# Substitutions in a nanobody against a DUF721 domain-containing protein

The target was a DUF721 domain-containing protein from Candidatus Yanofskybacteria.

Target sequence: MFKSIGIITEKRKNFFKNRITKDNSVKDAMEEFLNIFFIKEKKLFKNKITVVISGNNLIISAPNKIVANEMAMRIGELTMIFKKKNLLFDRVIIK

Starting nanobody (both chains numbered sequentially): QVQLVESGGGLVQAGGSLRLSCAASGSISSFILMGWYRQAPGKQRELVAVIDSRGIPFYADSVEGRSTISSDNAKNTVYLQLSSLKPEDTAVYYCNAVRRDRYNPLAVYHYWGQGTQVTVSS

The two are predicted to dock like this:
């Protein structure tokens, strides 16, 4: 019983560690991107741009369509930041 | 539909050189970025080099100074020249391309080749 519980806890701990690490890396990449292209607006947008990882897909939610379009115009630069951090996605969607 | 086909891998002695090619089924001018990743056994896939549509390259620290990425739009092909090869460069090398979705300009897709093995012996 305790050995089985220990194995389950260790597997769960590794899952959370890997998930937290990837989530933090994506948040760091978004912060870098906002600092480069949205530095004056970053304070206004700080808690209004959210990211969700679903499998190999990344969904970025912008506070409005204007911000979404501005981010999409610079999606190449954002993708490069992801590549430099070895963040791999099949799709990146801004909504 | 985009297809990427890698070639040029193989067995090479340390200190040697290889040129990898990635031929695309369509115009490479449509891609935002093209590049190369590699995956050694037991490791995560990692970036090697990438080139944007303007021809501006970026190299991972591990290959900087020993690699050159270039593109040939007429042949729809991206090349990676590796020199001064080391045993730690042994990996499967994957071509990657990134394109804005044709129907949703707020989305990008990544396309991957099947990989080509590079083995560097001491």
């Amino acid at each position: 019983m305790f050995k089985s519980i220990g194995i389950i806890t260790e597997k769960r701990k590794n899952f959370f560690k890997n998930r937290i690490t990837k989530d933090n890396s994506v948040k760091d990449a978004m912060e870098e991107f906002l600092n480069i292209f949205f530095i004056k607006e970053k304070k206004l947008f700080k808690n209004k741009i959210t990211v969700v990882i679903s499998g190999n897909n990344l969904i970025i939610s912008a506070p409005n369509k204007i911000v979404a379009n501005e981010m999409a115009m610079r999606i190449g630069e954002l993708t490069m930041i992801f590549k430099k951090k070895n963040l791999l996605f099949d799709r990146v969607i801004i909504k | 539909q985009v297809q990427l086909v890698e070639s040029g891998g193989g067995l090479v002695q340390a200190g040697g050189s290889l040129r990898l090619s990635c031929a695309a089924s369509g115009s490479i001018s449509s891609f935002i970025l093209m590049g190369w990743y590699r995956q050694a056994p037991g490791k995560q896939r990692e970036l090697v080099a990438v080139i944007d549509s303007r021809g501006i390259p970026f190299y991972a620290d591990s290959v900087e100074g020993r690699s050159t990425i270039s593109s040939d739009n007429a042949k729809n092909t991206v090349y990676l020249q590796l020199s001064s090869l080391k045993p730690e460069d042994t990996a499967v090398y994957y071509c990657n391309a990134v394109r804005r979705d044709r129907y949703n300009p707020l989305a990008v897709y990544h396309y991957w080749g099947q990989g080509t093995q590079v083995t560097v012996s001491s």

All structures and binding outcomes here are predictions from modelled interfaces, not measurements.

## 1. V98I

The binder's Val98, in CDR3, rested against Thr79 on a target helix. With isoleucine there, the mutant ranked far worse than its parent, the starting design, and was dropped. It could not be placed reliably on the target, so its contacts were unknown. Isoleucine is only one methylene larger, which suggests this site had little spare room.

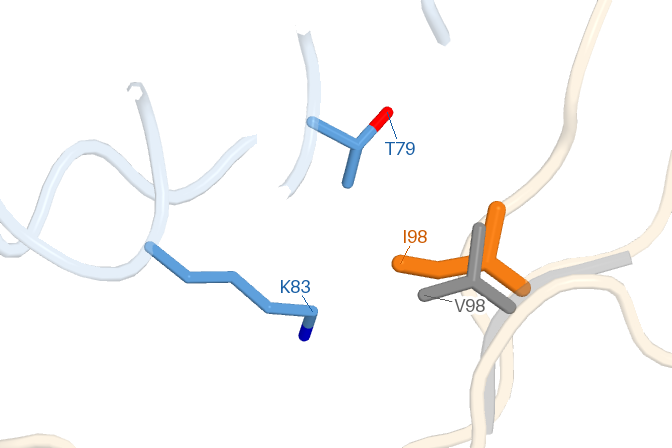
V98I near target Thr79 and Lys83, with the old side chain gray, the new one orange and target residues blue. Throughout, dashed lines are the polar contacts of just the one model drawn; the text follows the consensus of the predictions, so the two can differ.

## 2. L106Y

Leu106, in the binder's CDR3, lay against Ile94 on a target strand and shared a backbone hydrogen bond with it. Predicted affinity increased with tyrosine, and this mutant became the parent.

Tyr106 kept both interactions, reached the target's helical Ala68, Asn69 and Ala72, and hydrogen-bonded to Asn69. The gain probably came from a side chain that bridged strand and helix.

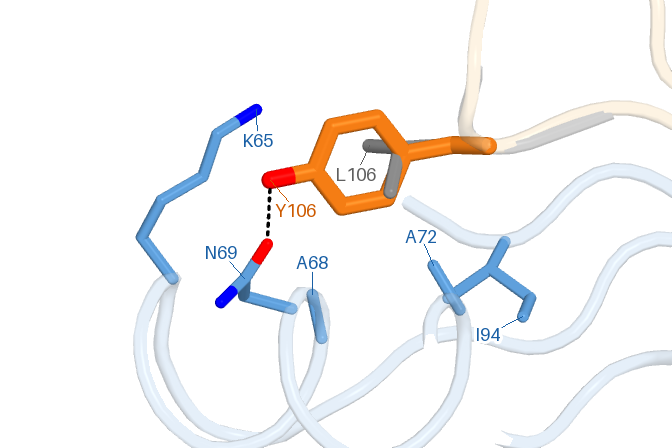
L106Y among target Ala68, Asn69, Ala72 and Ile94.

## 3. V50L and Y109K

The binder's Val50, in CDR2, touched target Met80 and Lys83, while its CDR3 residue Tyr109 leaned on target Arg91. Substituting both left predicted affinity about the same, and the parent stayed.

Leu50 met the same partners as valine. Lys109 still touched Arg91, bringing two positive charges together, but the binder's Asp101 gained a salt bridge to that arginine. Attraction and repulsion may have cancelled.

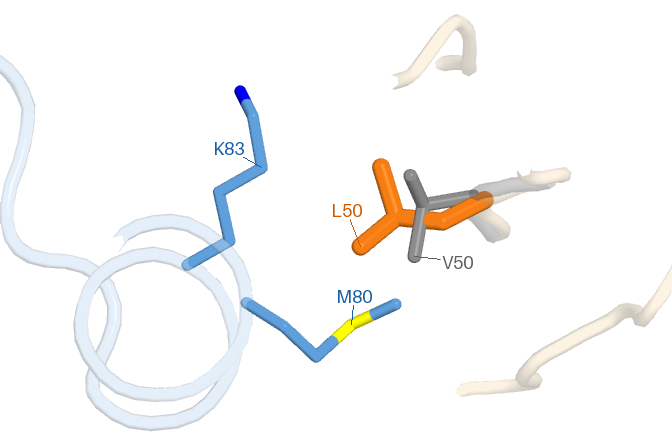
V50L beside target Met80 and Lys83.

## 4. F58L and A107V

In the binder, CDR2's Phe58 lay against target Lys84, and CDR3's Ala107 only grazed target Val92 and Ile93. The modelled interaction got weaker with this pair, which was discarded.

Leu58 touched both Met80 and Lys84, and Val107 settled against Ile93, but the binder's neighbouring Val108 lost its packing with Val92. A branched residue at 107 might have shifted the loop, or leucine might have covered the lysine less well than a flat ring. Neither substitution was tested alone.

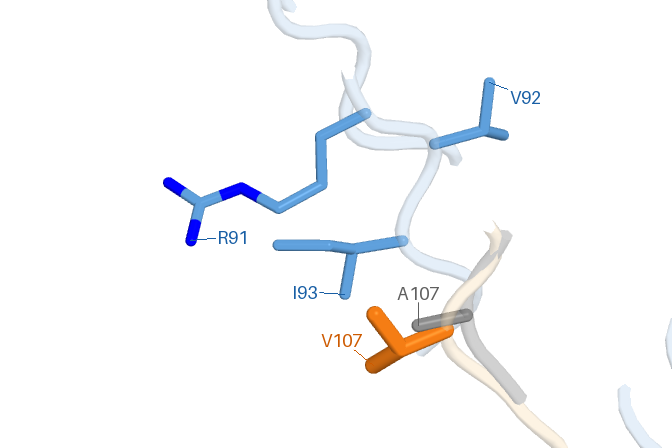
A107V beside target Arg91, Val92 and Ile93.

## 5. L33N and H110Y

The binder's Leu33, in CDR1, contacted target Thr79, Met80 and Lys83. Its His110, in CDR3, touched target Phe89 and Asp90, with a backbone hydrogen bond to the latter. The double mutant ranked better and replaced the parent.

Asn33 hydrogen-bonded to Thr79 and Lys83 while staying against Met80, and Tyr110 preserved the histidine's contacts. Elsewhere in the binder, Ile32 reached target Gly76, and framework Tyr37 traded its hydrogen bond to Lys83 for packing. An amide plausibly suited this partly polar helix face better than leucine, although the gain belonged to the pair.

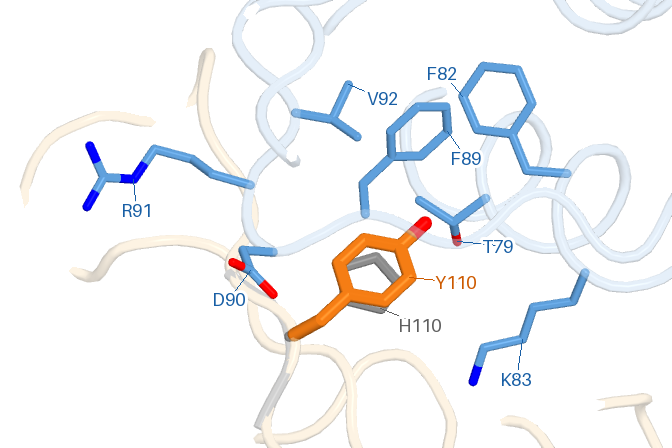
H110Y near target Phe89, Asp90 and Val92.

## 6. Y106F

This substitution removed the hydroxyl from the binder's Tyr106, which spanned target Ala68, Asn69, Ala72 and Ile94 and hydrogen-bonded to Asn69. It was expected neither to help nor to hurt, so tyrosine remained.

Phe106 kept the packing and the backbone bond to Ile94, losing only the hydrogen bond to Asn69. With a ring in place, that bond apparently added little.

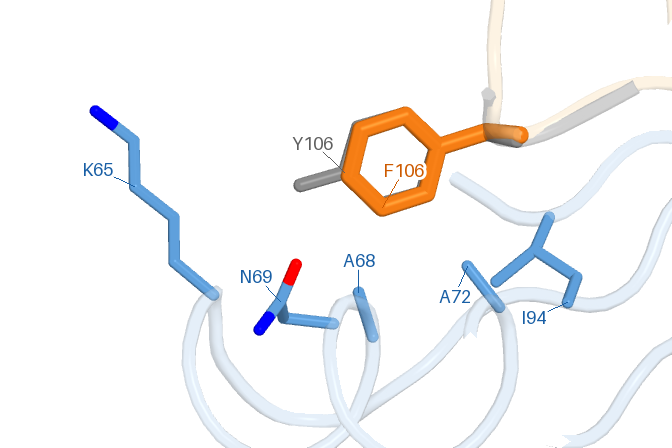
Y106F among target Ala68, Asn69, Ala72 and Ile94.

## 7. R100M and Y110L

Arg100, in the binder's CDR3, hydrogen-bonded to the backbone of target Ala72, and binder Tyr110 sat against target Phe89 and Asp90. Predicted affinity decreased sharply when both were replaced, and the mutant was set aside.

Met100 touched target Ile75 and no longer bonded to Ala72. Leu110 retained the tyrosine's contacts, and binder Asp101 gained a salt bridge to target Arg91. The lost hydrogen bond may have contributed, but these contacts did not explain so large a drop.

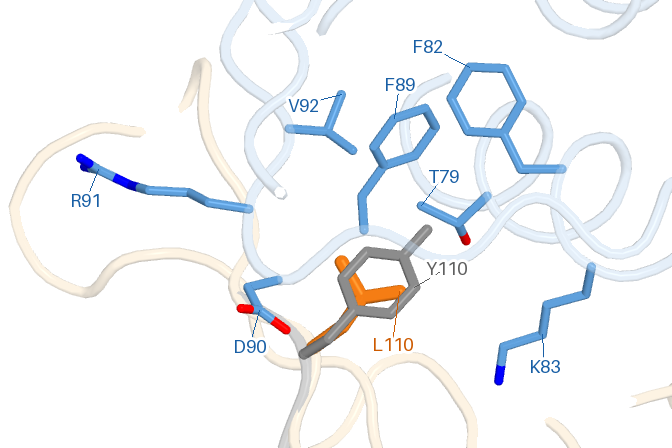
Y110L near target Phe89, Asp90 and Val92.

## 8. R100I and P105D

The binder's Arg100, bonded to the backbone of target Ala72, was changed along with CDR3's Pro105, which just brushed that alanine. This mutant ranked far below the parent and went no further.

Ile100 lay against target Ala72 and Ile75 without the hydrogen bond, and binder Ile32 also reached Ile75. Asp105 found no lasting partner. Proline restricts the backbone, so its removal may have loosened CDR3, but that could not be separated from the change at 100.

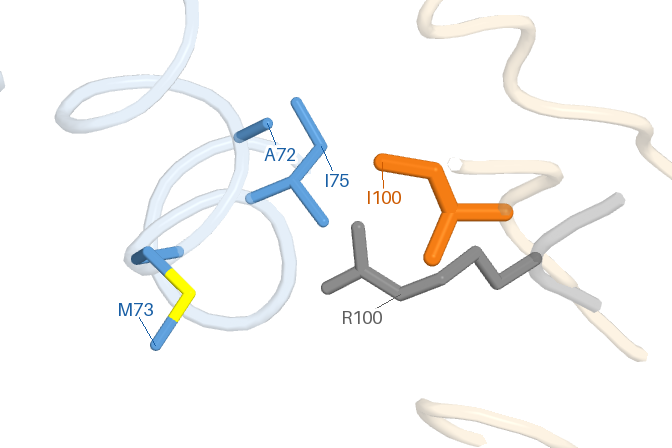
R100I beside target Ala72, Met73 and Ile75.

## 9. N33D

The binder's Asn33 hydrogen-bonded to target Thr79 and Lys83 and touched Met80. Aspartate left the modelled interaction about as strong as before and was not adopted.

Asp33 stayed against Met80 and formed a salt bridge with Lys83, but gave up the bond to Thr79. The exchange seemed even, perhaps because a charged group costs more to strip of water.

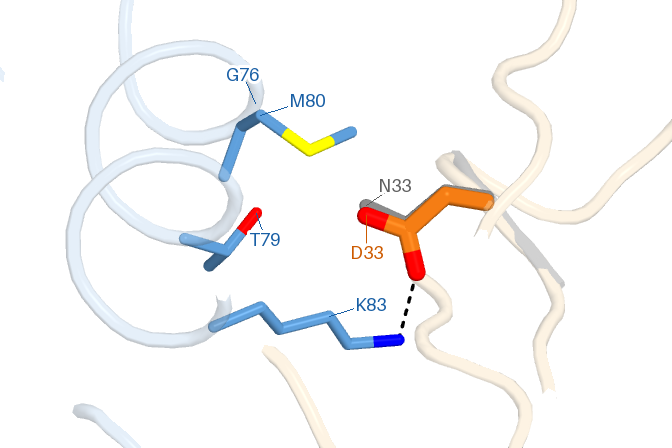
N33D among target Gly76, Thr79, Met80 and Lys83.

## 10. I32L and Y109N

Ile32, in the binder's CDR1, rested on target Gly76, and binder Tyr109 lay along target Arg91. Together the substitutions made the modelled interaction stronger, and both passed into the next parent.

Leu32 still covered Gly76, while Asn109 hydrogen-bonded to Arg91. The binder's Asp101 formed a salt bridge with the same arginine, and its Asp52, in CDR2, reached target Met80. A small neutral residue may have let Arg91 meet Asp101 without the repulsion that lysine had brought. A better fit of leucine against the helix was also possible.

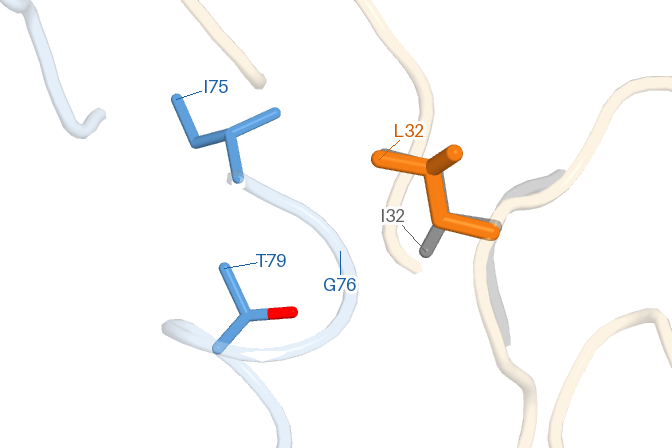
I32L near target Ile75, Gly76 and Thr79.

## 11. Y106N and A107V

The binder's Tyr106 joined target Ile94 to the helix at Ala68, Asn69 and Ala72, and its Ala107 touched target Ile93. The mutant ranked level with the parent, which was retained.

Asn106 lost Ala68 but kept the bond to Asn69, the contact with Ala72 and both interactions with Ile94. Val107 touched target Arg91 as well as Ile93, and binder Asp101 lost its salt bridge. A ring at 106 thus seemed dispensable when a polar side chain still reached the helix, though valine may have compensated.

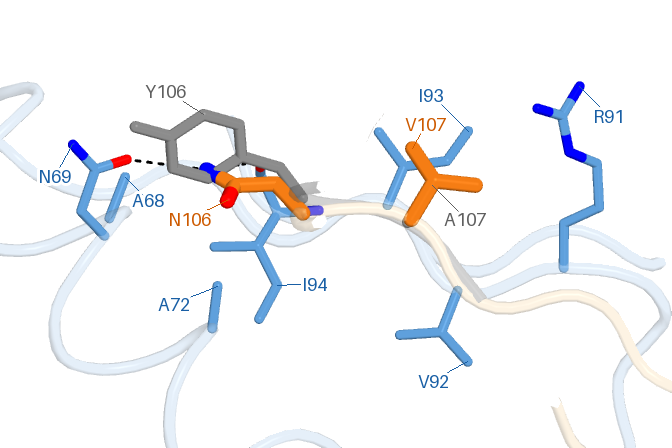
Y106N and A107V near target Asn69, Ala72, Arg91, Ile93 and Ile94.

## 12. R100F and Y110F

In this parent, binder Arg100 still bonded to the backbone of target Ala72, and binder Tyr110 touched target Phe89, Asp90 and Val92. Phenylalanine at both positions barely changed predicted affinity, and neither was kept.

Phe100 exchanged the hydrogen bond for contact with target Ile75. Phe110 kept the tyrosine's interactions and added target Thr79 and Lys83. The arginine was therefore replaceable in this setting, possibly because the extra packing offset its loss.

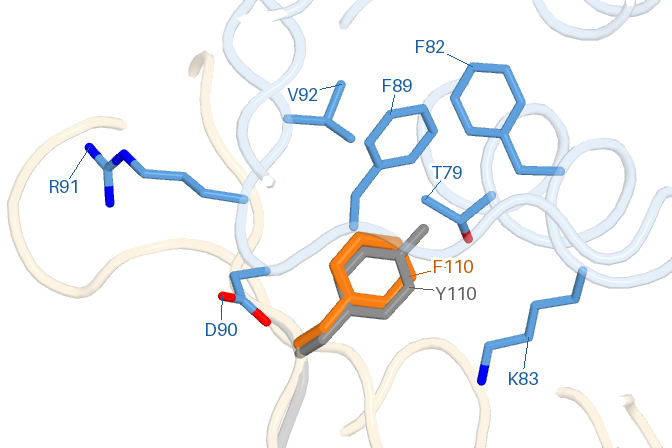
Y110F among target Thr79, Lys83, Phe89, Asp90 and Val92.

## 13. F58Y and D101I

The binder's Phe58 touched target Lys84, and its CDR3 residue Asp101 was salt-bridged to target Arg91. This pair was expected to make little difference, so the parent stood.

Tyr58 kept the contact with Lys84, and Ile101 rested against Arg91. Arginine offers a hydrocarbon stem as well as a charge, so nonpolar contact may have stood in for the salt bridge.

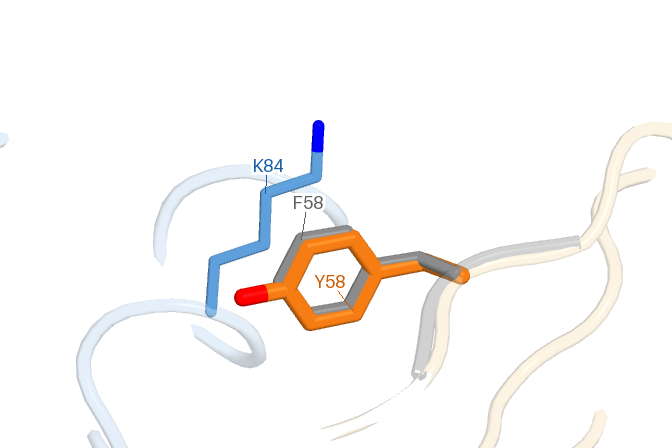
F58Y beside target Lys84.

## 14. Y110I

The binder's Tyr110, against target Phe89, Asp90 and Val92, was replaced by isoleucine alone. The ranking hardly moved, and tyrosine was retained.

Ile110 kept Phe89, Asp90 and the backbone bond to Asp90, and touched target Arg91 in place of Val92. Binder Asn33 lost its packing with target Lys83, as did binder Asp52 with target Met80. Position 110 apparently did not require an aromatic ring.

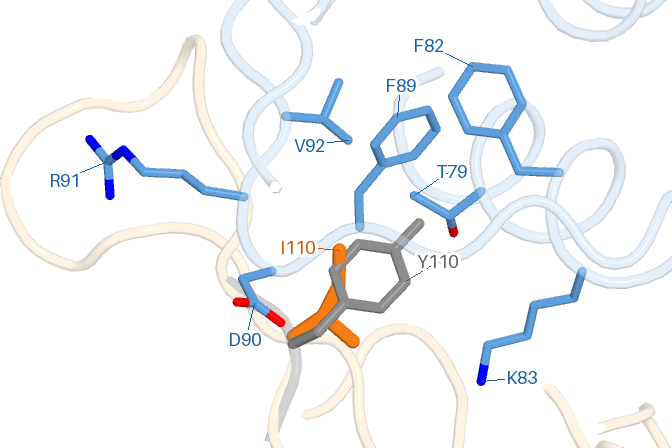
Y110I near target Phe89, Asp90, Arg91 and Val92.

## 15. N33S and Y110W

This mutant shortened the binder's Asn33, which met target Thr79, Met80 and Lys83, and enlarged its Tyr110, which met target Phe89, Asp90 and Val92. Predicted affinity held about steady, and the parent was unchanged.

Ser33 kept only the hydrogen bond to Lys83. Trp110 left Val92 but added target Thr79, Phe82, Lys83 and Leu88, while binder Tyr37 lost contact with Lys83. The wider ring may simply have made up for those losses.

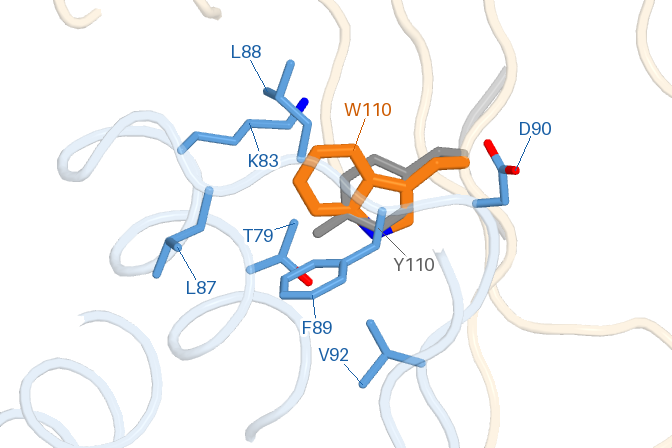
Y110W among target Thr79, Lys83, Leu88, Phe89 and Asp90.

## 16. D101E

The binder's Asp101, salt-bridged to target Arg91, was lengthened to glutamate. The modelled interaction became neither clearly stronger nor weaker, and aspartate stayed.

Glu101 preserved the salt bridge, but binder Asn109 lost its hydrogen bond to Arg91. The longer acid seemed to rearrange the arginine's partners without benefit.

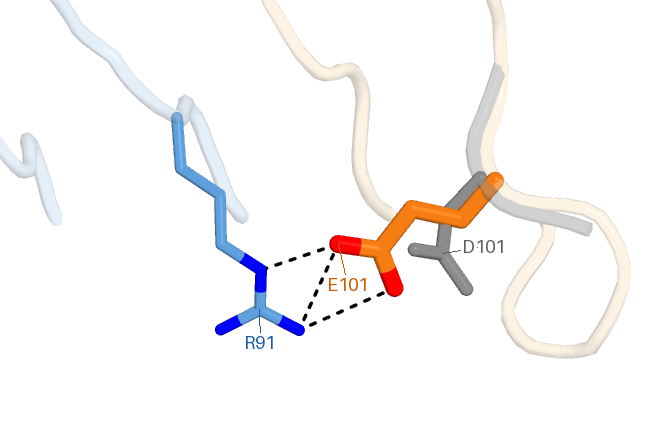
D101E beside target Arg91.

## 17. V108D and N109H

Val108, in the binder's CDR3, nestled against target Ile75 and Val92 and shared a backbone hydrogen bond with Val92. Binder Asn109 bonded to target Arg91. Replacing both was expected to hurt greatly, and the mutant was rejected.

No dependable binding arrangement emerged, leaving the new contacts unknown. Forcing a charged aspartate against hydrophobic side chains was the likeliest cause, though histidine could have contributed.

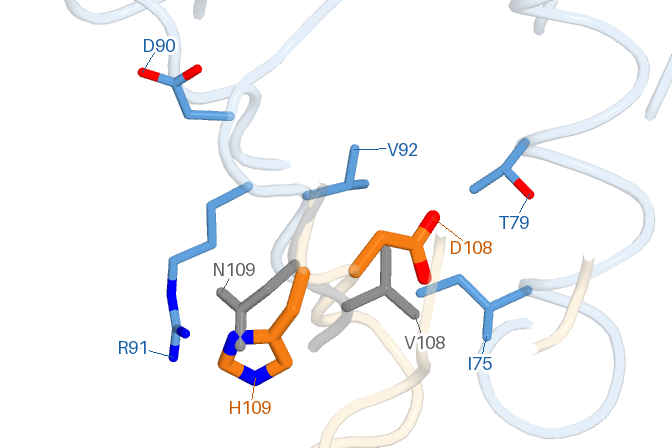
V108D and N109H, laid onto the parent's pose, near target Ile75, Arg91 and Val92.

## The final design

Mutant 10 was the best overall, carrying I32L, L33N, L106Y, Y109N and H110Y. It ranked far better than the starting nanobody, and its interface was predicted with confidence.

Final sequence: QVQLVESGGGLVQAGGSLRLSCAASGSISSFLNMGWYRQAPGKQRELVAVIDSRGIPFYADSVEGRSTISSDNAKNTVYLQLSSLKPEDTAVYYCNAVRRDRYNPYAVNYYWGQGTQVTVSS

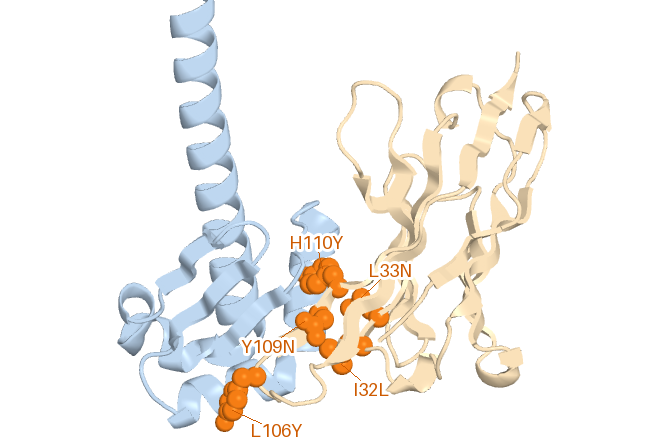
The final complex, with the target pale blue, the binder pale orange and side chains that differ from the start as orange spheres.

## What the predictions favored

The predictions favored a CDR3 running along the target's strand and adjoining loop, with backbone hydrogen bonds from binder positions 106, 108 and 110 to target Ile94, Val92 and Asp90. Position 106 did best when it also reached the helix around Asn69 and Ala72, through either a ring or, alongside Val107, an asparagine. Hydrophobic valine suited position 108, against target Ile75 and Val92. Position 110 accepted several aromatic residues or isoleucine.

On the target's helical face, the preferred designs put a small polar or acidic residue at binder position 33 to meet Lys83, leucine at 32 over Gly76, and a ring at 58 against Lys84. The binder's Asn96 also bonded to Lys83, and its framework Tyr37, Arg45 and Trp112 covered target Leu88, though none of these was varied. Target Arg91 was well served by neutral, polar Asn109 with binder Asp101 nearby, but the salt bridge itself was replaceable. Several of these preferences rested on paired substitutions.

The clearest thing to avoid was enlarging binder Val98 to isoleucine. Charge at 108, methionine or isoleucine at 100, and loss of Pro105 also deserved caution, since each appeared in a double mutant with much lower predicted affinity. Extra contacts alone did not reliably make the modelled interaction stronger.